# Editing a minibinder against a cyanobacterial Fe-S oxidoreductase

The chosen site on this putative Fe-S oxidoreductase from Cyanophyceae posed a mixed chemical problem. Its hydrophobic side chains lay among charged groups and exposed backbone, so a binder had to cover a greasy patch without stranding polar atoms away from water.

The target sequence, possibly a single domain, was: MLELIDQINKIYRAIDQQIEVLQQASGLQCPSGCGKCCENPQVETTVLEVLPLALELVQRDEAEYWLEQAAHANHSGVCIFYQPDHLVAGNGRCGVYAWRPSLCRLFGFASITNKHGQSELAACKIHKQTMPEVLATLPIELAPNFSDYSMQLRNLNPDQSDLLPINTAMAIAINKVGLLRDYQDY

The starting 65-residue minibinder was: SREERFREAREEVADEAGGDAASVLHYANFLMIAEDFDDDDDDDDDEEDVEDFVASLRAYIAARQ

The predicted pose of the binder on its target:
């Protein structure tokens, strides 16, 4: 478990570093306080990708609290860690930013293959509206490729790489890491 | 629902991909949250959005070969 989490975190650090390089070269960035992608109630991830976050929550003694929050959300819908700004619609923050799964890191910054077979940035609507000149000249070769990182993560443990609603994946991951801690307490 | 149609379409394309099915499902998941397929418009064009989504998945599969 702990070695697997270290390997996941290595991949996340590589993603973050490549995004930083892209941002420095292009100027691409999210507006301050933007929560548009976190408002999506259909976000899916894997148990594998939320193991680092689950470990952090267990180490904080917050496992029971977040299991209860996931149950209140019926293990579905908007991510239980999203903290909307009640004063500005569409603004908010992730309460666990440093421990995000890959999808949350890559959104708006990753390259994909478009319907014409060409590499392009999977730009969010906000980037398209606010930074069209940055997108037009963006050095696409510097953008992290979604499929490359997705495959690296799946290859660490394919058995935990099924897509689930984010609140479901999170509850399963907390329970798995919580069981590991119980063994260590003996 | 729109969500159900996108999920059905991604499963159908993933089945066509054979050994690449896992890669297609994860790629499709990423595309489904991208703003390009997020229809804030009230008009009824879900069928065109699903067709564009499937075309993107098939282009992705072709680029891997």
């Amino acid at each position: 478990m702990l070695e697997l989490i270290d390997q996941i975190n290595k991949i996340y650090r590589a993603i973050d570093q490549q995004i930083e390089v892209l941002q420095q070269a292009s100027g691409l960035q999210c507006p301050s306080g933007c929560g548009k992608c976190c408002e999506n109630p259909q976000v899916e991830t894997t148990v594998l990708e939320v193991l680092p976050l689950a470990l952090e929550l267990v180490q904080r003694d917050e496992a029971e609290y977040w299991l209860e929050q996931a149950a209140h959300a019926n293990h579905s819908g908007v991510c239980i860690f999203y903290q909307p700004d009640h004063l500005v619609a569409g603004n908010g923050r992730c309460g666990v930013y440093a421990w995000r799964p890959s999808l949350c890191r890559l959104f708006g910054f990753a390259s994909i293959t478009n319907k014409h077979g060409q590499s392009e940035l999977a730009a969010c609507k906000i980037h398209k509206q606010t930074m069209p000149e940055v997108l037009a000249t963006l050095p696409i070769e510097l953008a992290p490729n979604f499929s490359d990182y997705s495959m690296q993560l799946r290859n660490l443990n394919p058995d935990q790489s099924d897509l689930l609603p984010i609140n479901t994946a999170m509850a399963i991951a907390i329970n798995k890491v919580g069981l590991l801690r119980d063994y260590q307490d003996y | 629902s729109r969500e159900e149609r996108f999920r059905e379409a991604r499963e159908e394309v993933a089945d066509e991909a054979g050994g690449d099915a896992a890669s297609v499902l994860h790629y499709a998941n990423f595309l489904m949250i991208a703003e390009d397929f997020d229809d804030d418009d009230d008009d009824d064009d879900d069928e065109e959005d699903v067709e564009d989504f499937v075309a993107s998945l098939r282009a992705y599969i072709a680029a891997r070969q």

All structures and binding outcomes here were computed, and none was measured experimentally.

The binder's second helix lay across the patch, with its first and third helices reaching the margins. A script chose the edits, always in the binder, and each mutant was built from and compared with the incumbent, the best design so far.

## Tyr60 to Phe

Changing Tyr60 to Phe was predicted to leave binding about the same. This third-helix residue lost its hydrogen bond to target Ser147 but still packed against it, suggesting that the hydroxyl contributed little. The starting design remained the incumbent.

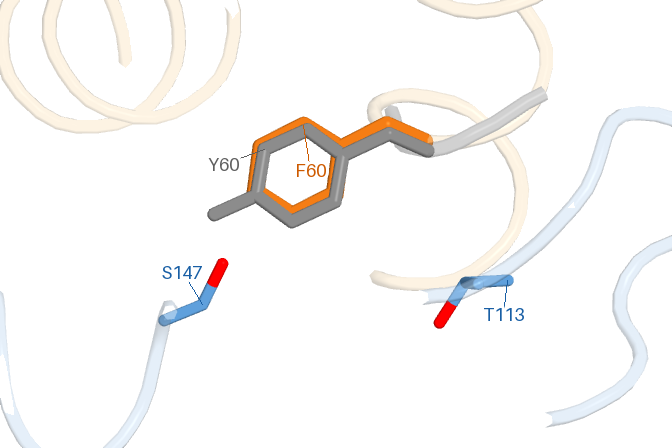
Tyr60 to Phe beside target Thr113 and Ser147, with the old side chain gray, the new one orange and target residues blue. In every panel, a dashed line is a polar contact in that particular model; the discussion ignores those that don't recur across predictions.

## Ser23 to Leu, Asp40 to Glu and Tyr60 to Gln

These three edits were predicted to diminish binding sharply and were discarded. In the second helix, Leu23 exchanged a hydrogen bond with target Arg154 for packing on target Met151, while Glu40, in the loop, made no lasting contact. Gln60 hydrogen-bonded to target Ser147 and the Thr113 backbone but lost the ring's packing. No single edit could be blamed.

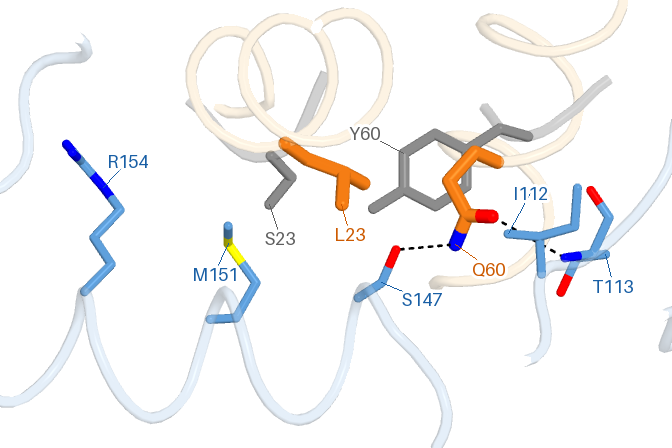
Tyr60 to Gln and Ser23 to Leu, with target Thr113, Ser147, Met151 and Arg154.

## Ile33 to Glu, Ser56 to Arg and Tyr60 to Phe

A large drop in binding was predicted for this mutant, which could not be placed reliably on the target and was rejected. Ile33 had packed on target Val43, Leu103 and Phe107, where burying a carboxylate would probably be costly. The bulky Arg56, replacing a serine that grazed target Thr113 and Lys115, could also have contributed.

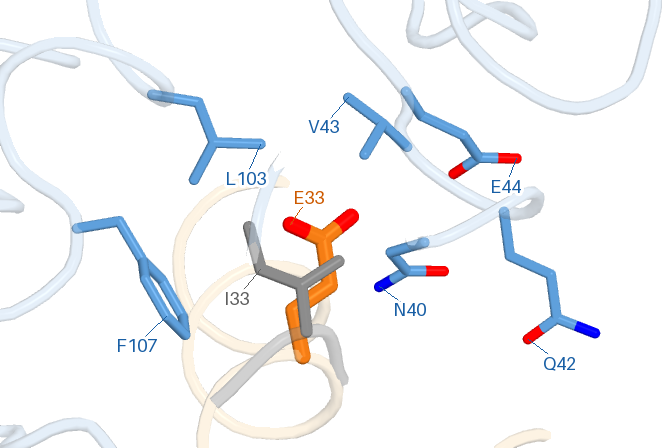
Ile33 to Glu, with target Val43, Leu103 and Phe107.

## Phe30 to Val

On its own, Phe30 to Val was predicted to diminish binding greatly. The ring had reached from the second helix to target Leu106, Phe107, Ala110, Ile112, Ala122 and Phe146; with valine, no dependable binding arrangement emerged. Valine was probably too short to fill this hydrophobic pocket, and Phe30 stayed.

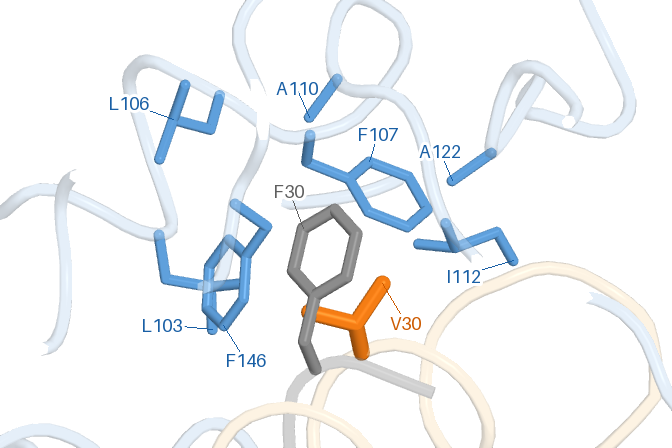
Phe30 to Val among target Leu106, Phe107, Ile112 and Phe146.

## Tyr27 to Leu

Replacing Tyr27 with Leu was predicted to boost binding, making this mutant the incumbent. Leucine kept the second helix's packing on target Ile112 but gave up a hydrogen bond to the target Thr113 backbone, and binder Tyr60 lost its bond to target Ser147. The contacts did not explain the gain, though a smaller aliphatic group may have fitted more comfortably.

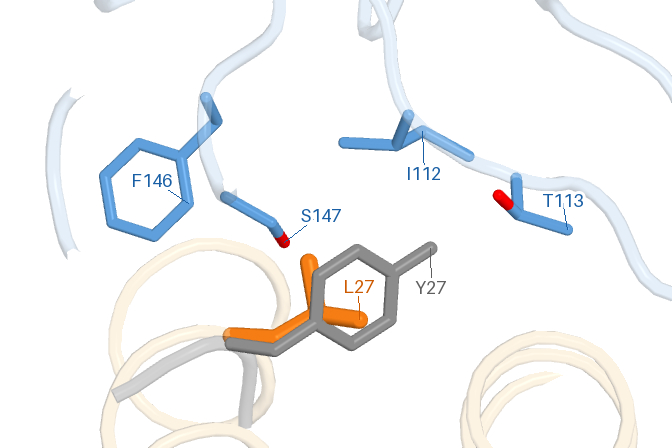
Tyr27 to Leu beside target Ile112 and Thr113.

## Leu31 to Ile and Ile33 to Leu

This pair of isomer swaps was predicted to boost binding, and both were carried forward. Ile31 still packed on target Ile112, while Leu33 kept target Leu103 and Phe107 and traded Val43 for Asn40. Binder Asp36 also gained a salt bridge to target Lys125. Branching may have improved the fit, but neither edit was tested alone.

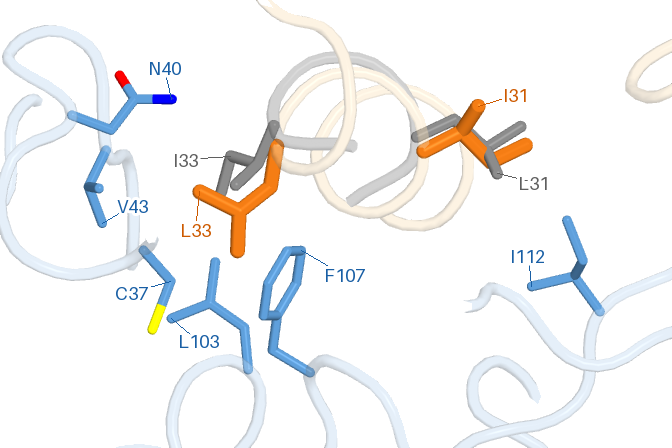
Ile33 to Leu and Leu31 to Ile, with target Asn40, Leu103, Phe107 and Ile112.

## Ser23 to Glu

With Ser23 changed to Glu, predicted binding hardly moved, so the serine stayed. Glutamate replaced the hydrogen bond to target Arg154 with a salt bridge and packed on target Met151. Binder His26 lost its packing on that arginine, perhaps offsetting the gain.

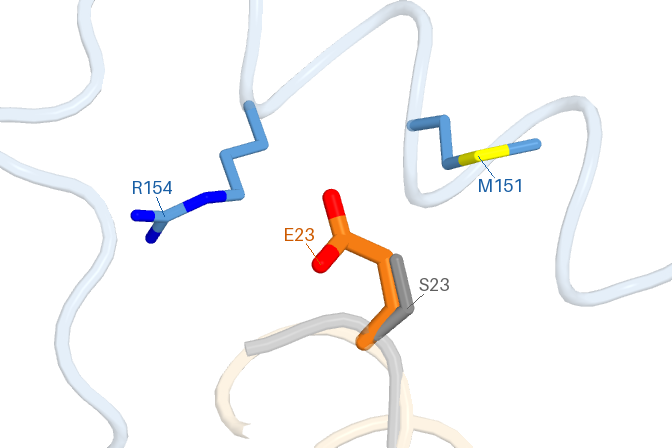
Ser23 to Glu beside target Met151 and Arg154.

## Asn29 to Arg, Tyr60 to Phe and Arg64 to Asn

Together, these edits were predicted to diminish binding severely, and none was kept. In the second helix, Asn29 had hydrogen-bonded to the target Glu44 backbone. Arg29 bonded to the target Gln42 backbone instead and formed a salt bridge with Glu44. Phe60 lost its packing on target Thr113, while position 64 still only brushed target Met151. The new salt bridge did not rescue the combination.

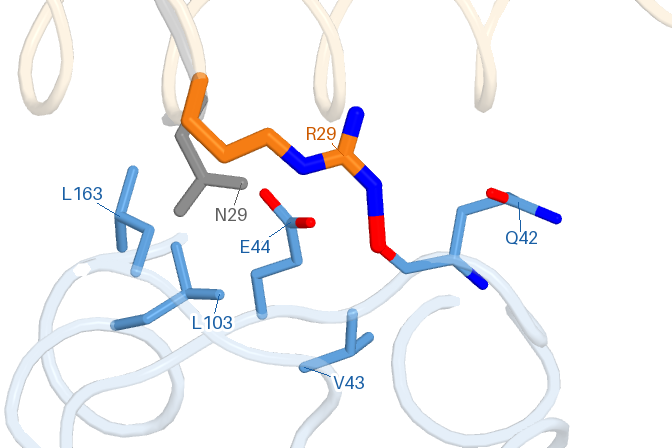
Asn29 to Arg, with target Gln42, Glu44 and Leu163.

## Arg7 to Pro and Phe30 to Tyr

This double mutant was predicted to diminish binding and was set aside. Pro7 lost a hydrogen bond to target Gln42 and may have distorted the first helix. Tyr30 kept the pocket contacts and hydrogen-bonded to the backbone of target Leu106 and Gly108, but burying a hydroxyl costs it its water partners. Either edit could have been responsible.

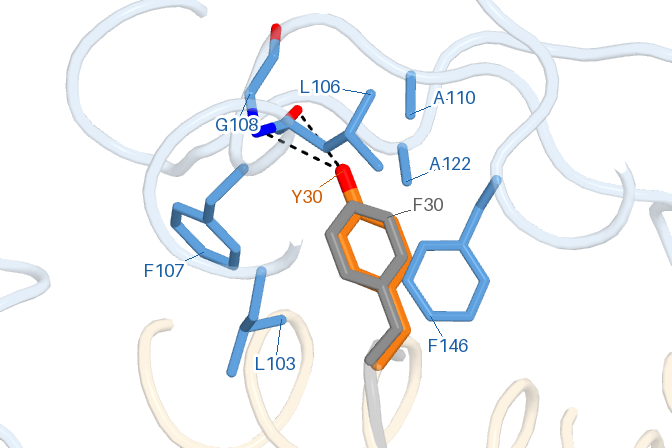
Phe30 to Tyr, with target Leu106, Phe107, Gly108 and Phe146.

## Asn29 to Leu, Leu33 to Ile and Tyr60 to Phe

The prediction for this trio was diminished binding, so the incumbent stood. Leu29 added packing on target Leu103 but could not hydrogen-bond to the target Glu44 backbone. Ile33 lost target Leu103 and Asn40 while gaining Gln42, and Phe60 lost target Thr113. The missing backbone bond and the shifted packing were both plausible causes.

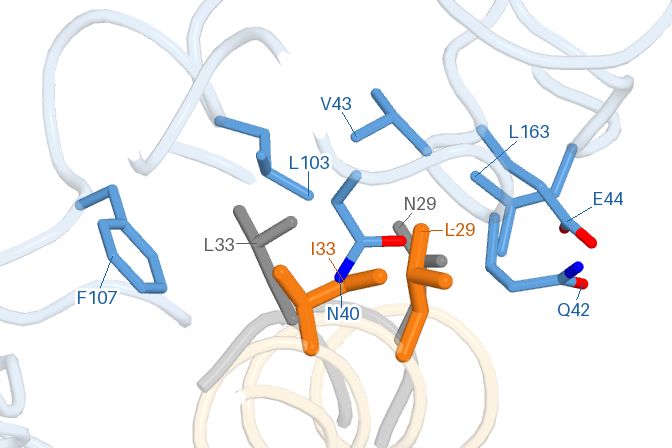
Leu33 to Ile and Asn29 to Leu, with target Glu44, Leu103 and Phe107.

## Asn29 to Arg and Asp52 to Glu

These two edits were predicted to diminish binding steeply and were dropped. Glu52, in the third helix, preserved the packing and salt bridge with target Lys115. Arg29 again exchanged the bond to the target Glu44 backbone for one to Gln42, plus a salt bridge. Its presence in both poor mutants cast suspicion on arginine here, without isolating it.

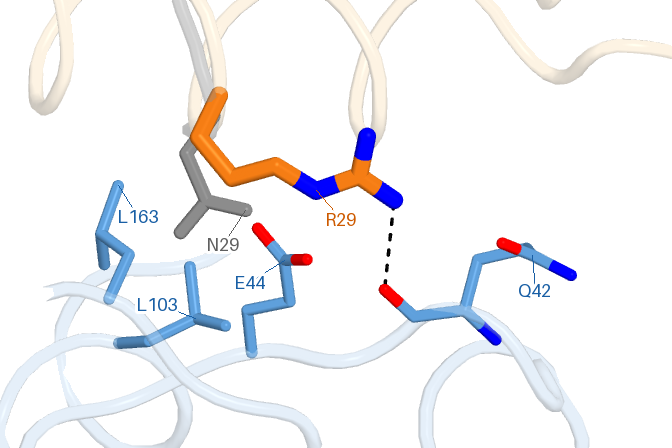
Asn29 to Arg among target Gln42, Glu44, Leu103 and Leu163.

## Asp39 to Asn

Neutralizing Asp39 to Asn made no clear difference to predicted binding and was not adopted. Its salt bridge with target Lys125 faded to a glancing contact. An ion pair on a loop, probably exposed to water, seemed to be worth little.

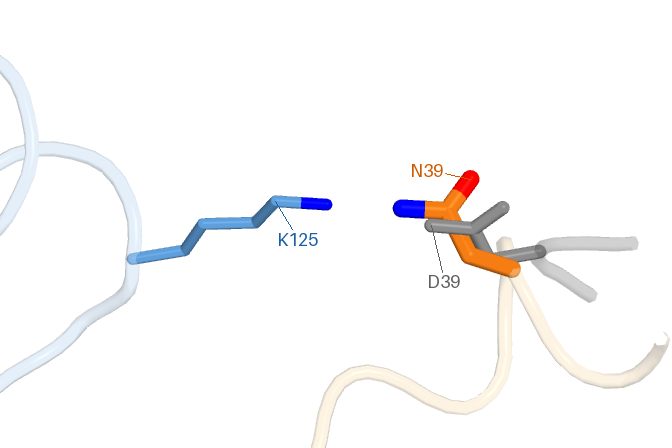
Asp39 to Asn beside target Lys125.

## Ala59 to Lys, Tyr60 to Arg and Arg64 to Pro

These third-helix edits were predicted to diminish binding substantially, leaving the incumbent in place. Lys59 made a backbone-to-backbone hydrogen bond with target Lys115, and Arg60 left target Thr113 and Ser147 for Ile112 and a salt bridge with Glu120. Pro64 had no persistent contact. Losing the ring, bringing like charges together or disturbing the helix could each have mattered.

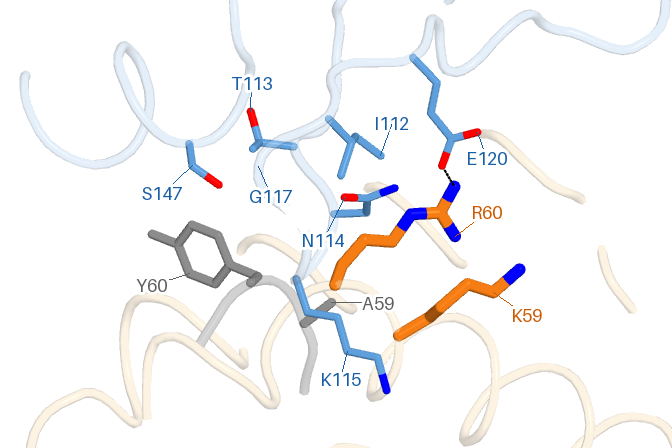
Tyr60 to Arg and Ala59 to Lys, with target Ile112, Lys115, Glu120 and Ser147.

## Asn29 to His, Ser56 to Thr and Ala63 to Arg

This combination was predicted to boost binding and became the incumbent. His29 kept the hydrogen bond to the target Glu44 backbone and added packing on target Val43 and Glu44. Arg63 packed on target Thr113 and bonded to its backbone, where alanine had made no regular contact. These gains apparently outweighed Thr56 losing its bond to the target Lys115 backbone and binder Arg10 and Ser23 losing their polar contacts, though the credit could not be divided.

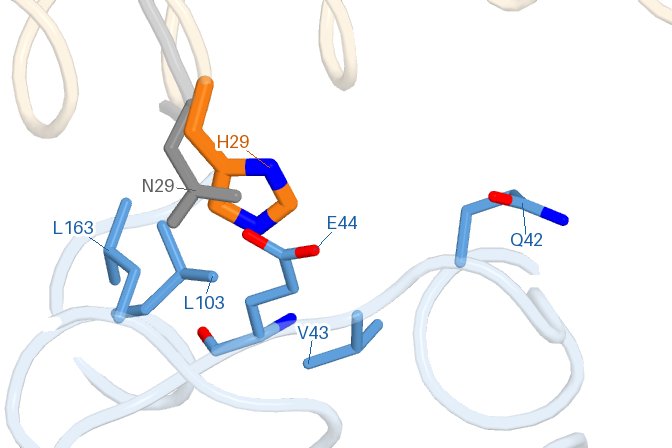
Asn29 to His, with target Val43, Glu44 and Leu163.

## Tyr60 to Phe

On the new incumbent, Tyr60 to Phe was predicted to leave binding essentially unchanged. Both rings packed on target Ser147, again suggesting a dispensable hydroxyl. Tyrosine was retained.

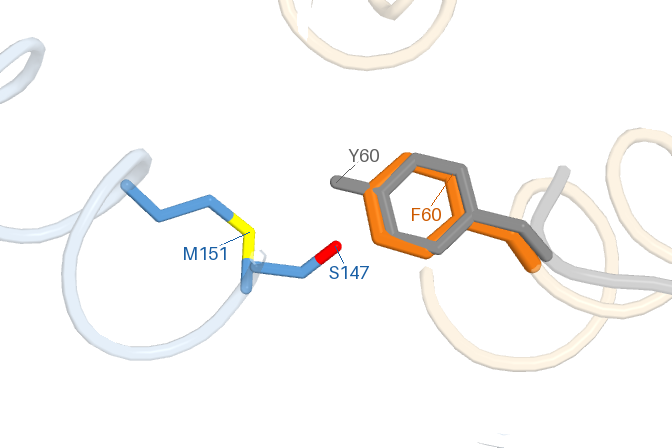
Tyr60 to Phe beside target Ser147 and Met151.

## His29 to Tyr, Phe30 to Val and Leu33 to Asn

Predicted binding was greatly diminished by these edits, which were rejected. Tyr29 kept the bond to the target Glu44 backbone, but Val30 retained only target Phe146 from the pocket. Asn33 traded packing on target Leu103 for a hydrogen bond to target Asn40. Given its earlier effect alone, Val30 was the likeliest cause.

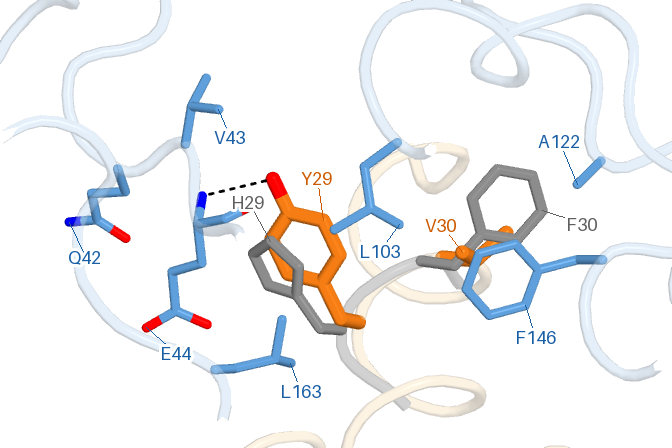
His29 to Tyr and Phe30 to Val, with target Glu44, Leu103 and Phe146.

## Glu3 to Arg and Tyr60 to Phe

Pairing these edits was predicted neither to boost nor to diminish binding appreciably, so neither was kept. Position 3, in the first helix, only skimmed target Gln42 with either charge, and Phe60 still packed on target Ser147.

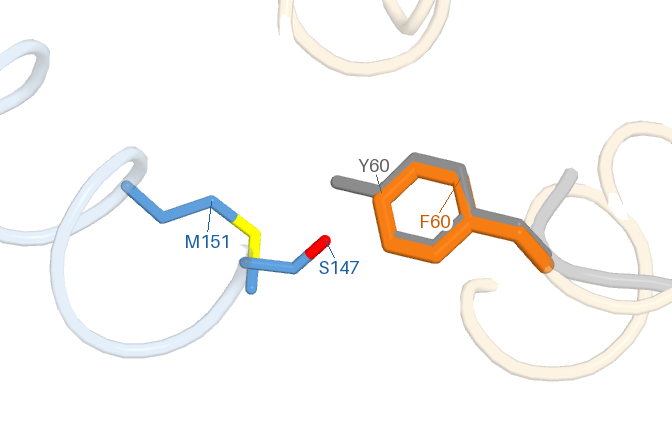
Tyr60 to Phe, with target Ser147 and Met151.

## Glu3 to Arg, Leu25 to Arg and Asp39 to Glu

These edits left predicted binding about level, and the incumbent remained. Arg3 and Glu39 made no sustained contact, while Arg25, like the leucine before it, merely grazed target Leu163. All three probably lay too far out to matter.

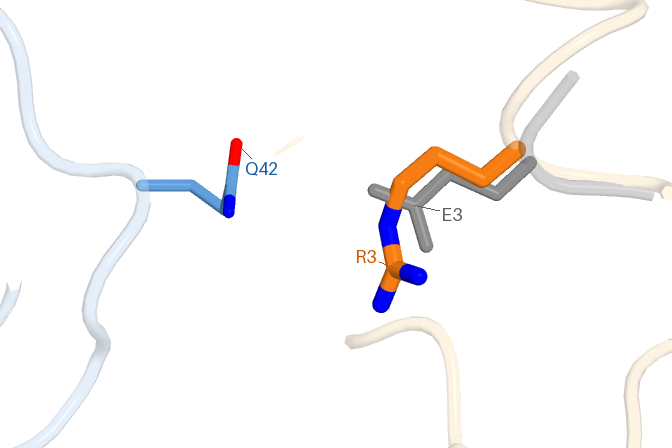
Glu3 to Arg near target Gln42.

## What the predictions favor at this site

The best design carried Leu27, His29, Ile31, Leu33, Thr56 and Arg63. It was predicted to bind far better than the start, with a confidently modelled interface.

Its sequence was: SREERFREAREEVADEAGGDAASVLHLAHFIMLAEDFDDDDDDDDDEEDVEDFVATLRAYIARRQ

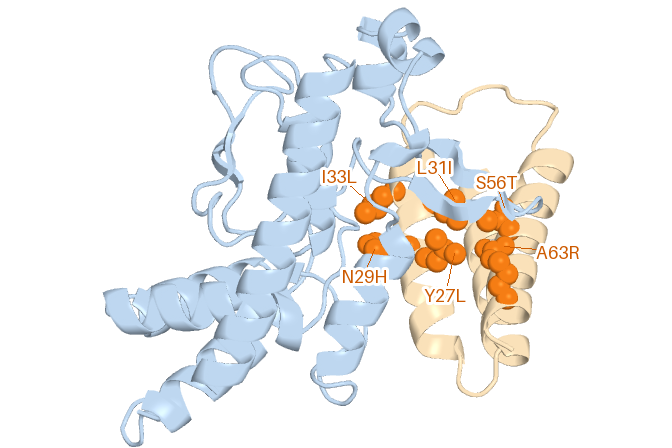
The final complex, with the target pale blue, the binder pale orange and side chains differing from the start as orange spheres.

The predictions favored a hydrophobic face on the binder's second helix: a large nonpolar ring, Phe30, in the pocket around target Phe107, Ile112 and Phe146; aliphatic Leu27 and Ile31 on target Ile112; and Leu33 on target Leu103 and Phe107. Position 29 appeared to suit a compact side chain that could hydrogen-bond to the target Glu44 backbone.

At the margins, binder His26 bonded to target Ser150 and Ser161, Asp52 paired with target Lys115, and Arg63 reached target Thr113. Either Tyr or Phe served at position 60.

The clearest thing to avoid was shrinking Phe30. Arginine at 29, polar residues at 33, non-aromatic residues at 60 and helical prolines were also suspect, although they appeared only alongside other edits. Overall, the predictions favored close hydrophobic fit over extra salt bridges.